The target was an OB-fold nucleic acid binding domain-containing protein from Pseudomonadota.

Target sequence: MKKKIFTGLVLLSLFSMPGFAHHSGAMFDYSQLIEVTGVVKQFQYTNPHSWLIVDVTNEDGSVTTWGFEAEGPSSLMRAGIRRGDLPPGTPITIRGNPISDGRPAAAWFDAVINGETMNPGNGFAINPADE

Starting binder sequence: MIDDEANWSPVERELWAQALKDAGGDPELAEAAFSYVQVKAKKKPLSPDELRRKYREAMRDYKEFKAAQ

Here is the predicted structure of the unmutated complex.
């Protein structure tokens, strides 16, 4: 897909598009929405991105530590999510767009905690069924 | 800010005025703490006193975050 007449671009033309030179910036697979259930290990409420760290106990009893990425504190606060809302030990079911390389990480779409939905909201993650 | 100001409840109008005072000229802080309360109010019915408490918690948390920068 080309944004402009080809003539205007391109030594290294396959990989030198403005703003997209070598990687389009896509680390997350936005075609997928995964869901895990676990326990909050840590909520890192930081700039430029916050991280919700969740421990998931696998069937064999081992623990996989997941990281769910979100935008920074101002964005989270505007979405109704403050630093103190997610203390360590909180049971959580959380959904997100998984990282493309198979690591236990995702862009945070939403979560359910004690029957209440939390949604960071700003298009950082998506539900592909709604697209 | 998630609604037109014309639609704010009396307690929301009170809390916006309080946020401007508490923020001391930081509009991002005022908006962040106020928007937190508006989102919580839309998720379930909360009394004015519950909204005031949630506002104080949000303002405190965001101030603590800013101070740690």

All structures and outcomes described here were computed, and none was tested experimentally.

The starting binder served as the first template, the best design so far, against which a new one was compared. The first design carried D61N, in the binder's third helix, where D61 formed a salt bridge with target R82 and a hydrogen bond to the backbone of target G84. It was predicted to bind more weakly and had no reliable pose. Asparagine keeps the size of aspartate but lacks its charge, so the lost salt bridge was the likely cause.

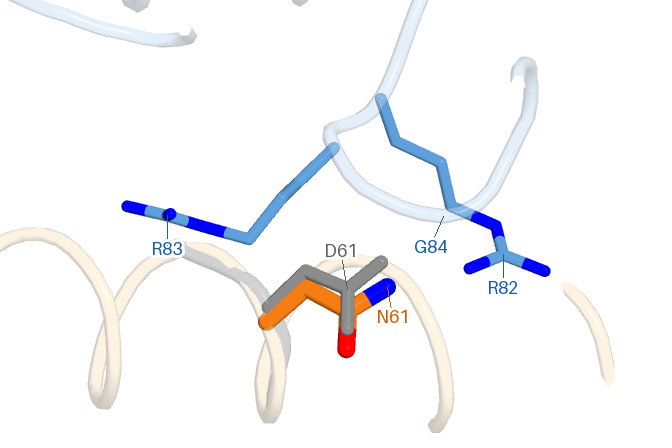
D61N overlaid on the template's pose near target R82, R83 and G84, with the old side chain gray, the new one orange and target residues blue. Only one of the repeated predictions is pictured each time, with dashes for its possible hydrogen bonds; a bond that most other predictions lack is treated as absent in the text.

Next came K40R, K43R and A58L. In the binder's second helix, K40 paired with target E116, and K40 and K43 hydrogen-bonded to the target backbone at G80 and T117 respectively. A58, in the third helix, touched target M77. The predicted effect was negative, and the binder's placement became uncertain. The charges were preserved, which suggested trouble with size or shape at one or more sites.

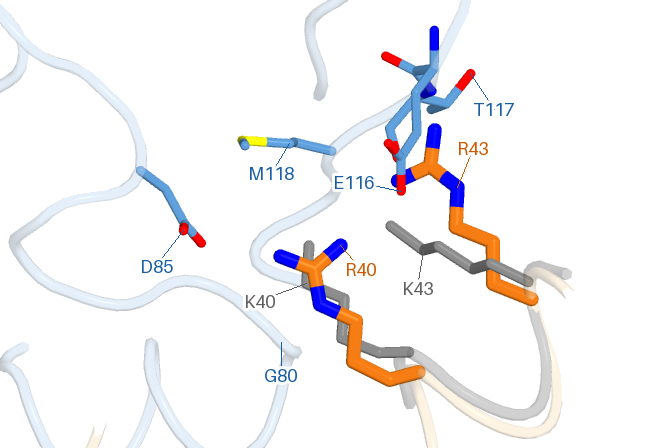
K40R and K43R overlaid on the template's pose, with target G80, E116 and T117.

Y36R and V39E both altered the second helix. Y36 lay against target M77, G80, I81 and R82, hydrogen-bonding to the last, while V39 covered target A79 and G80. Weaker binding was predicted, with no dependable pose. Both substitutions put charges on a largely nonpolar patch, and the new arginine may also have been repelled by target R82.

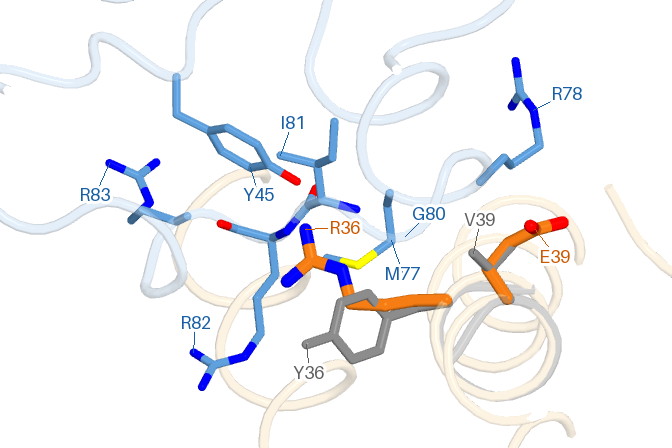
Y36R and V39E overlaid on the template's pose, with target M77, G80, I81 and R82.

E57L replaced a third-helix glutamate that leaned on target R82 and formed a salt bridge with it. This design was predicted to bind much more tightly and became the template. L57 still rested on the arginine, and binder Y36 gained a contact with target D85, although binder E28 and F65 lost contacts with target S74 and R83. Leucine probably suited the hydrocarbon part of the arginine side chain, while binder D61 remained to pair with its charge.

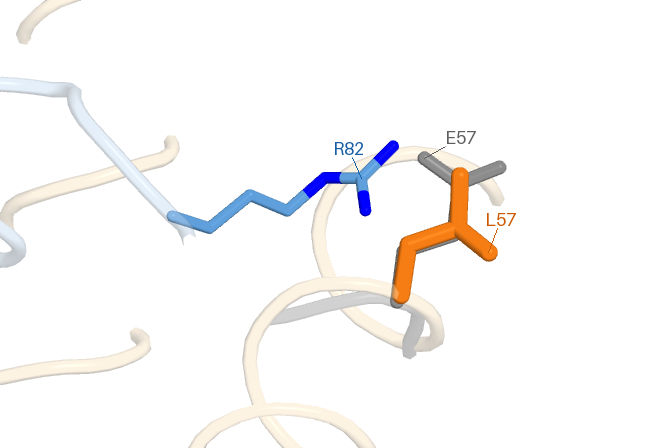
E57L beside target R82.

The following design combined S35A, D61E and Y62E. Binder S35 touched target R78, D61 held target R82 and G84, and Y62 covered target P73, S74 and M77. The predicted effect was strongly negative, and no trustworthy pose emerged. With three interface residues changed together, the loss could not be assigned to any one.

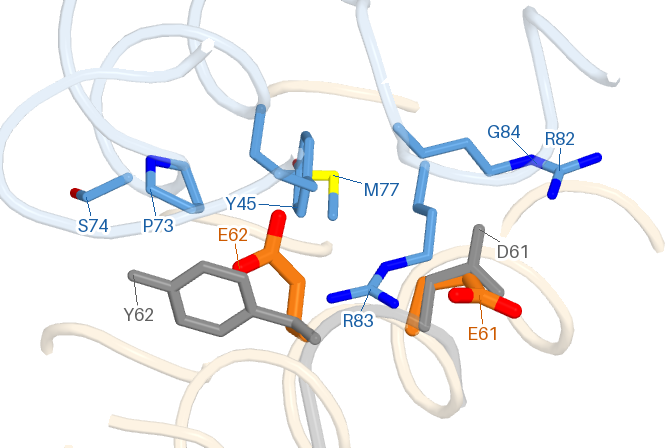
D61E and Y62E overlaid on the template's pose, with target P73, S74, M77, R82 and G84.

A33F, Y36L and V39Y were tried together in the second helix. A33 only grazed target M77, Y36 now hydrogen-bonded to target R82 and D85, and V39 sat on target A79 and G80. The design was predicted to bind far more weakly and could not be placed with confidence. Leucine cannot make the tyrosine's hydrogen bonds, and the two new rings may have crowded sites that had held small residues.

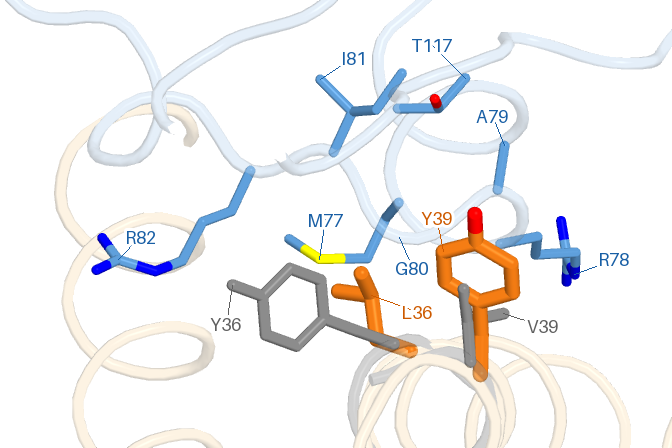
Y36L and V39Y overlaid on the template's pose, with target M77, A79, G80 and R82.

A32L enlarged a second-helix alanine that packed against target M77. Predicted binding was much weaker, and the pose was unresolved. Leucine and methionine are usually compatible, but this site also lay near target R78, and a bulky nonpolar side chain may have fitted poorly there.

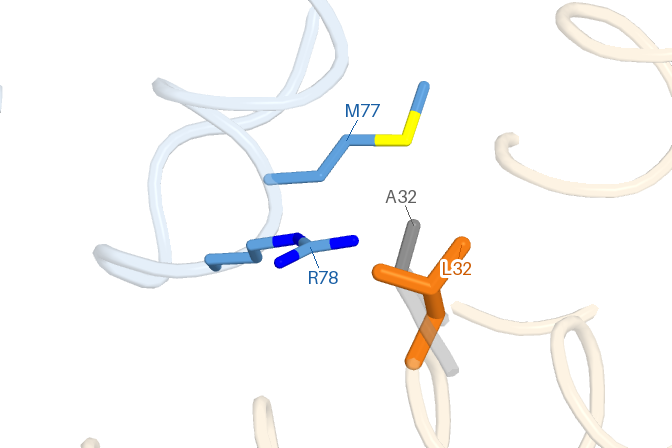
A32L near target M77 and R78.

K40Y was then paired with Y62V. Binder K40 bridged target D85 and E116 and bonded to the backbone of target G80, while Y62 lay over target P73, S74 and M77. A large negative effect was predicted, with no convincing pose. Removing a positive charge from between two acids was one plausible cause, though the valine could also have contributed.

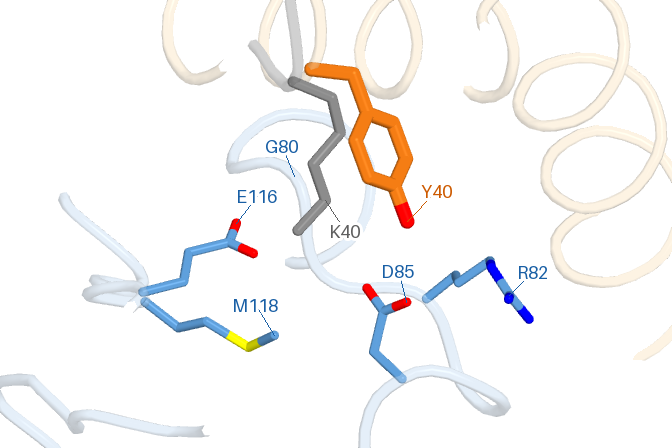
K40Y overlaid on the template's pose, with target G80, D85 and E116.

Another design brought together A6E, A32D and Y62E. Binder A6 was a loop residue with no stable target contact, A32 touched target M77, and Y62 covered target P73, S74 and M77. Much tighter binding was predicted, and all three substitutions entered the template.

D32 kept the contact with target M77 and added a hydrogen bond to target S74 and a salt bridge to target R78. E62 hydrogen-bonded to target Y45 and packed against it and M77, while E6 stayed clear of the interface. Binder K43 also gained a salt bridge with target E116. The new polar pairings probably explained the gain, though their shares were unknown. Y62E had earlier appeared in a much weaker design, a reminder that a combination's result need not apply to each member.

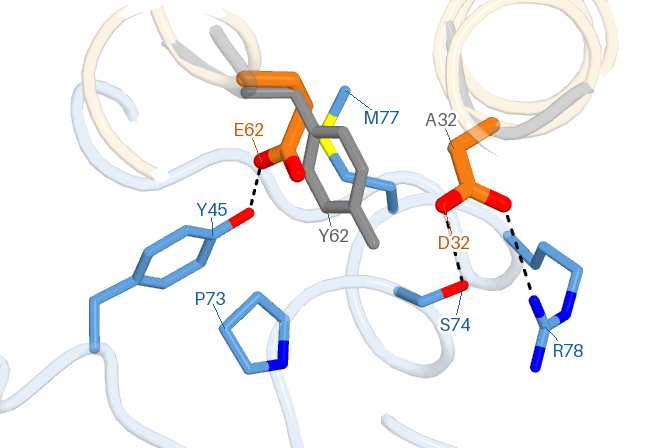
A32D and Y62E with target Y45, S74, M77 and R78.

K43M and L57E came next. Binder K43 paired with target E116 and bonded to the backbone of target T117, and L57 rested on target R82. The design was predicted to bind much more weakly and lacked a credible pose. Restoring E57 undid an earlier gain, which may have been enough, but methionine also gave up the polar contacts of K43.

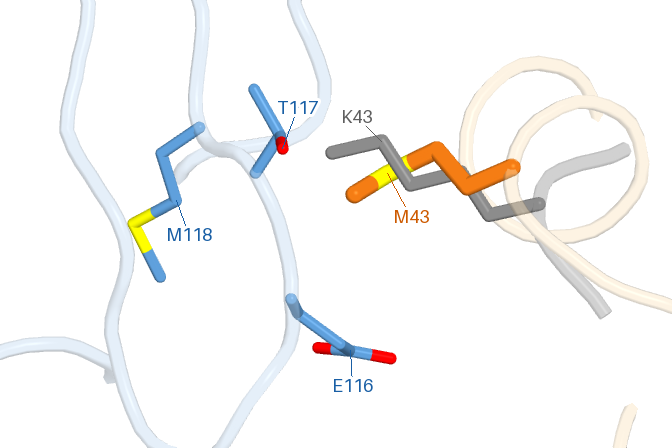
K43M near target E116, T117 and M118.

K40Y, K43Y and F65M changed both binder lysines that paired with target E116, along with a third-helix phenylalanine lying on target Y45 and P73. The predicted effect was strongly negative. The binder adopted a different pose, with Y43 against target W51, W66 and their neighbors, Y40 brushing target H49 and W51, and M65 on target R83. Losing the lysines may have released the original site, and the new aromatic contacts apparently did not compensate.

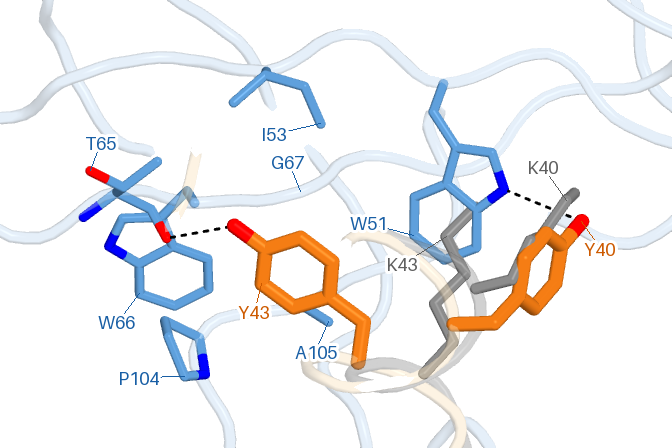
K40Y and K43Y with the old binder overlaid on the new pose, near target W51, T65, W66 and P104.

A33V added bulk to a second-helix residue that made only glancing contact with target M77. Binding was predicted to be weaker. V33 did pack against the methionine, and a few contacts appeared elsewhere, but binder Y36 lost its packing on target D85, K40 its salt bridge to that residue, and V39 its contact with target A79. The larger side chain may have nudged the helix away from more useful interactions.

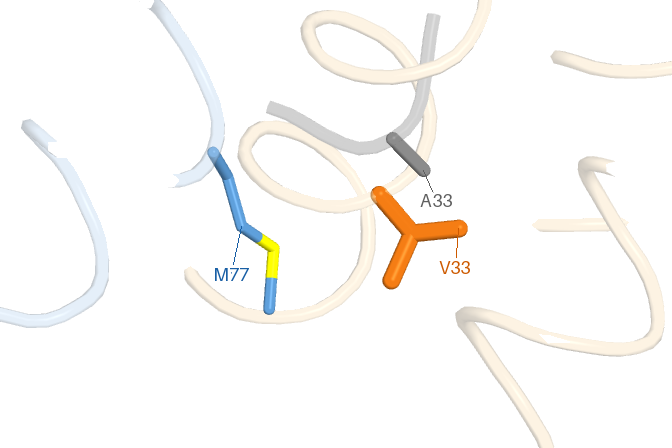
A33V beside target M77.

Y36V, V39E and K40H altered one stretch of the second helix. Y36 spanned target M77 and G80 to R82 and bonded to target D85, V39 covered target A79 and G80, and K40 paired with target D85 and E116. The design was predicted to bind far more weakly, and its position was uncertain. Valine lacks the tyrosine's reach, glutamate is costly to bury, and histidine is mostly uncharged, so any of them could have contributed.

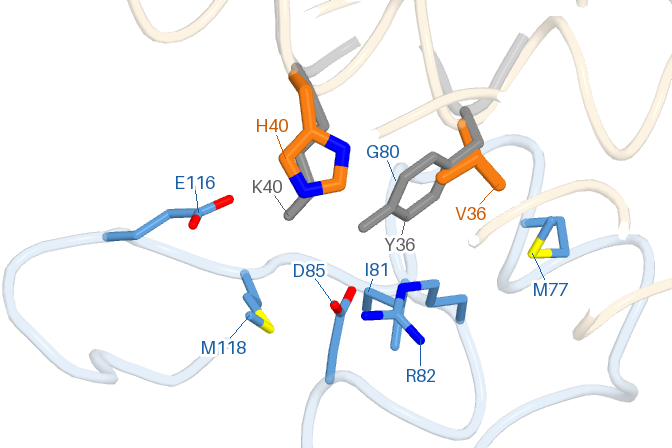
Y36V and K40H overlaid on the template's pose, with target M77, R82, D85 and E116.

Y36D and V39L revisited the binder's tyrosine beside target R82 and D85 and its valine over target A79 and G80. The predicted effect was large and negative, with no reliable pose. Although aspartate might in principle pair with the arginine, it removed a broad packing surface and brought a like charge toward target D85. The effect of the leucine could not be separated.

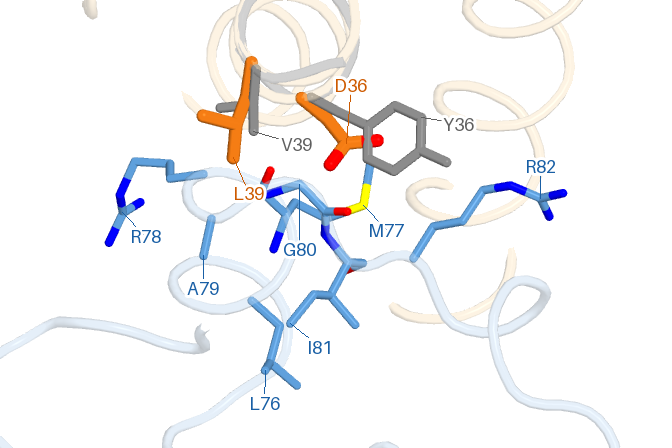
Y36D and V39L overlaid on the template's pose, with target M77, A79, G80 and R82.

The next design contained E28R, Y36N and F65Y. Binder E28, in the second helix, skimmed target S74, Y36 covered the target's surface from M77 to D85, and F65 lay on target Y45 and P73. Far weaker binding was predicted, and the pose was again doubtful. Asparagine can hydrogen-bond but cannot replace a ring's packing. Every design lacking Y36 had fared worse, although each had carried other substitutions too.

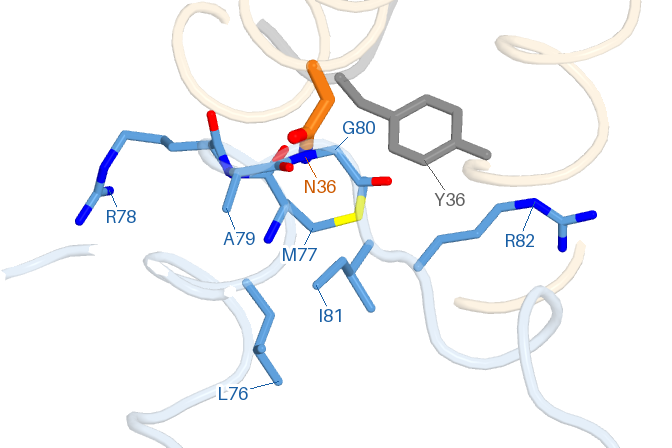
Y36N overlaid on the template's pose, with target M77, G80, I81 and R82.

L20Q was combined with D61E. L20, in the binder's first helix, had no lasting contact with the target, while D61 paired with target R82 and bonded to the backbone of target G84. The predicted effect was positive, and this design became the template. E61 kept both interactions and also packed against the arginine, and binder E28 settled onto target S74. Glutamate's extra length may have improved the fit, though Q20, still away from the interface, could have acted indirectly.

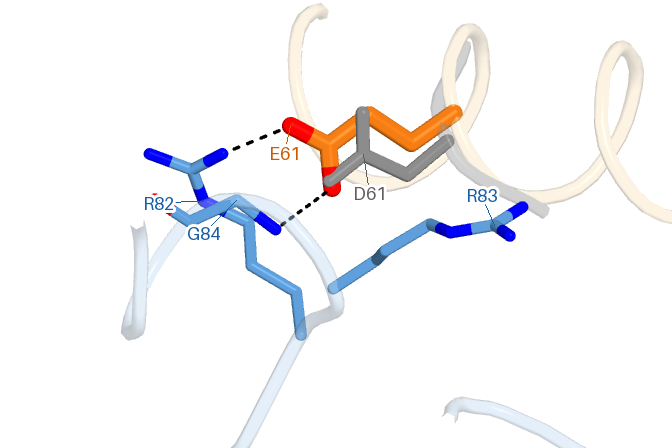
D61E with target R82, R83 and G84.

E28K reversed the charge of the binder residue resting on target S74. This design was predicted to bind more weakly. K28 came only into faint contact with target S74 and R78, and repulsion from that arginine was a likely reason.

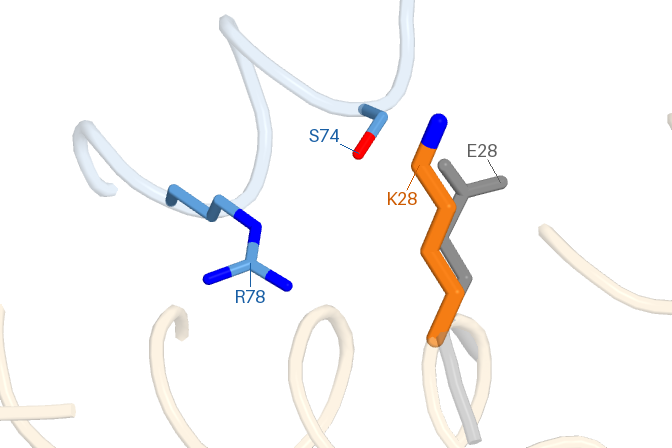
E28K near target S74 and R78.

E61L put leucine in place of the binder glutamate that engaged target R82 and the backbone of target G84. The predicted effect was strongly negative, leaving no dependable pose. Leucine had suited position 57, beside the same arginine, but here it removed a salt bridge and a hydrogen bond. Together with D61N, this suggested that position 61 needed a negative charge.

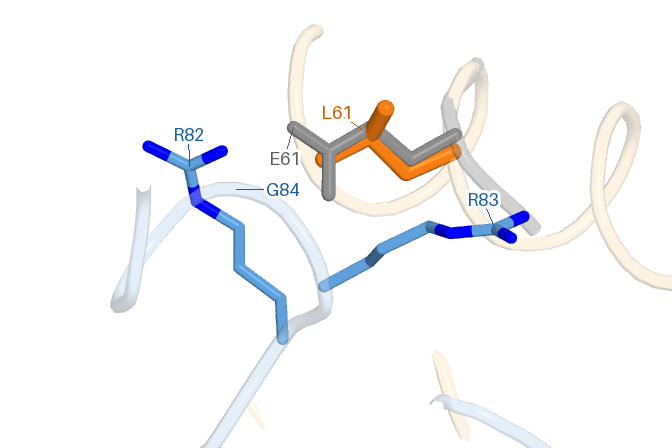
E61L overlaid on the template's pose, with target R82, R83 and G84.

D32S changed the binder aspartate that bonded to target S74, touched target M77 and paired with target R78. Much weaker binding was predicted. S32 retained only the methionine contact, while binder E62 lost its hold on target Y45 and E28 slipped off target S74. This single substitution supported the view that the carboxylate at position 32 anchored this part of the interface.

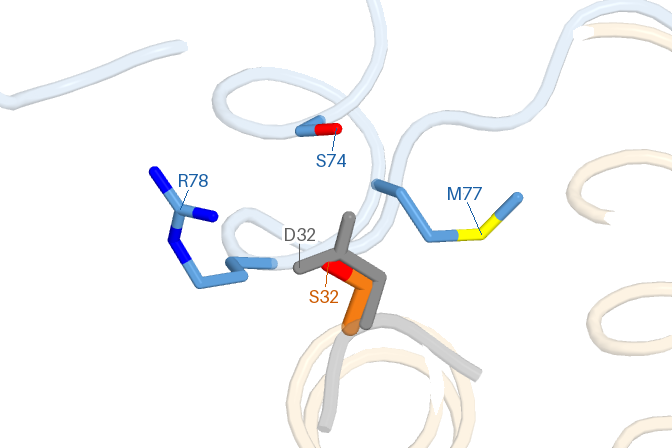
D32S with target S74, M77 and R78.

The best design overall was therefore the template obtained with L20Q and D61E. It carried A6E, L20Q, A32D, E57L, D61E and Y62E, had a confidently modelled interface, and was predicted to bind much more tightly than the starting binder.

Final binder sequence: MIDDEENWSPVERELWAQAQKDAGGDPELAEDAFSYVQVKAKKKPLSPDELRRKYRLAMREEKEFKAAQ

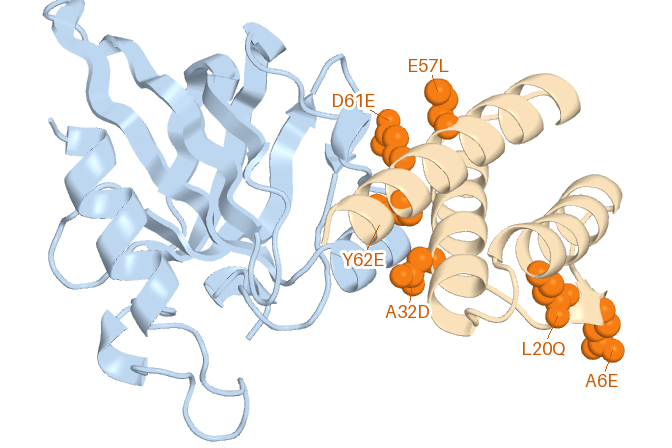
The final complex, with the target pale blue, the binder pale orange and the side chains that differ from the start shown as orange spheres.

For this target, the predictions favored a binder whose second and third helices placed acids and nonpolar residues precisely around two arginines. The clearest preferences were for aspartate at binder position 32, facing target S74 and R78, an acid at 61, facing target R82 and G84, and leucine at 57 to pack against R82. Glutamate was preferred to lysine at 28, and alanine to valine at 33.

Evidence from combined substitutions was less direct. It favored keeping binder Y36 across target M77 and G80 to R82, a compact nonpolar V39 over target A79 and G80, and lysines at 40 and 43 near the target's acidic D85 and E116 and its exposed backbone. Binder E62 and F65 suited the area around target Y45. The predictions argued against nonpolar bulk at binder positions 32 and 33, a positive charge near target R78, neutral residues at 32 or 61, and giving up the ring at 36.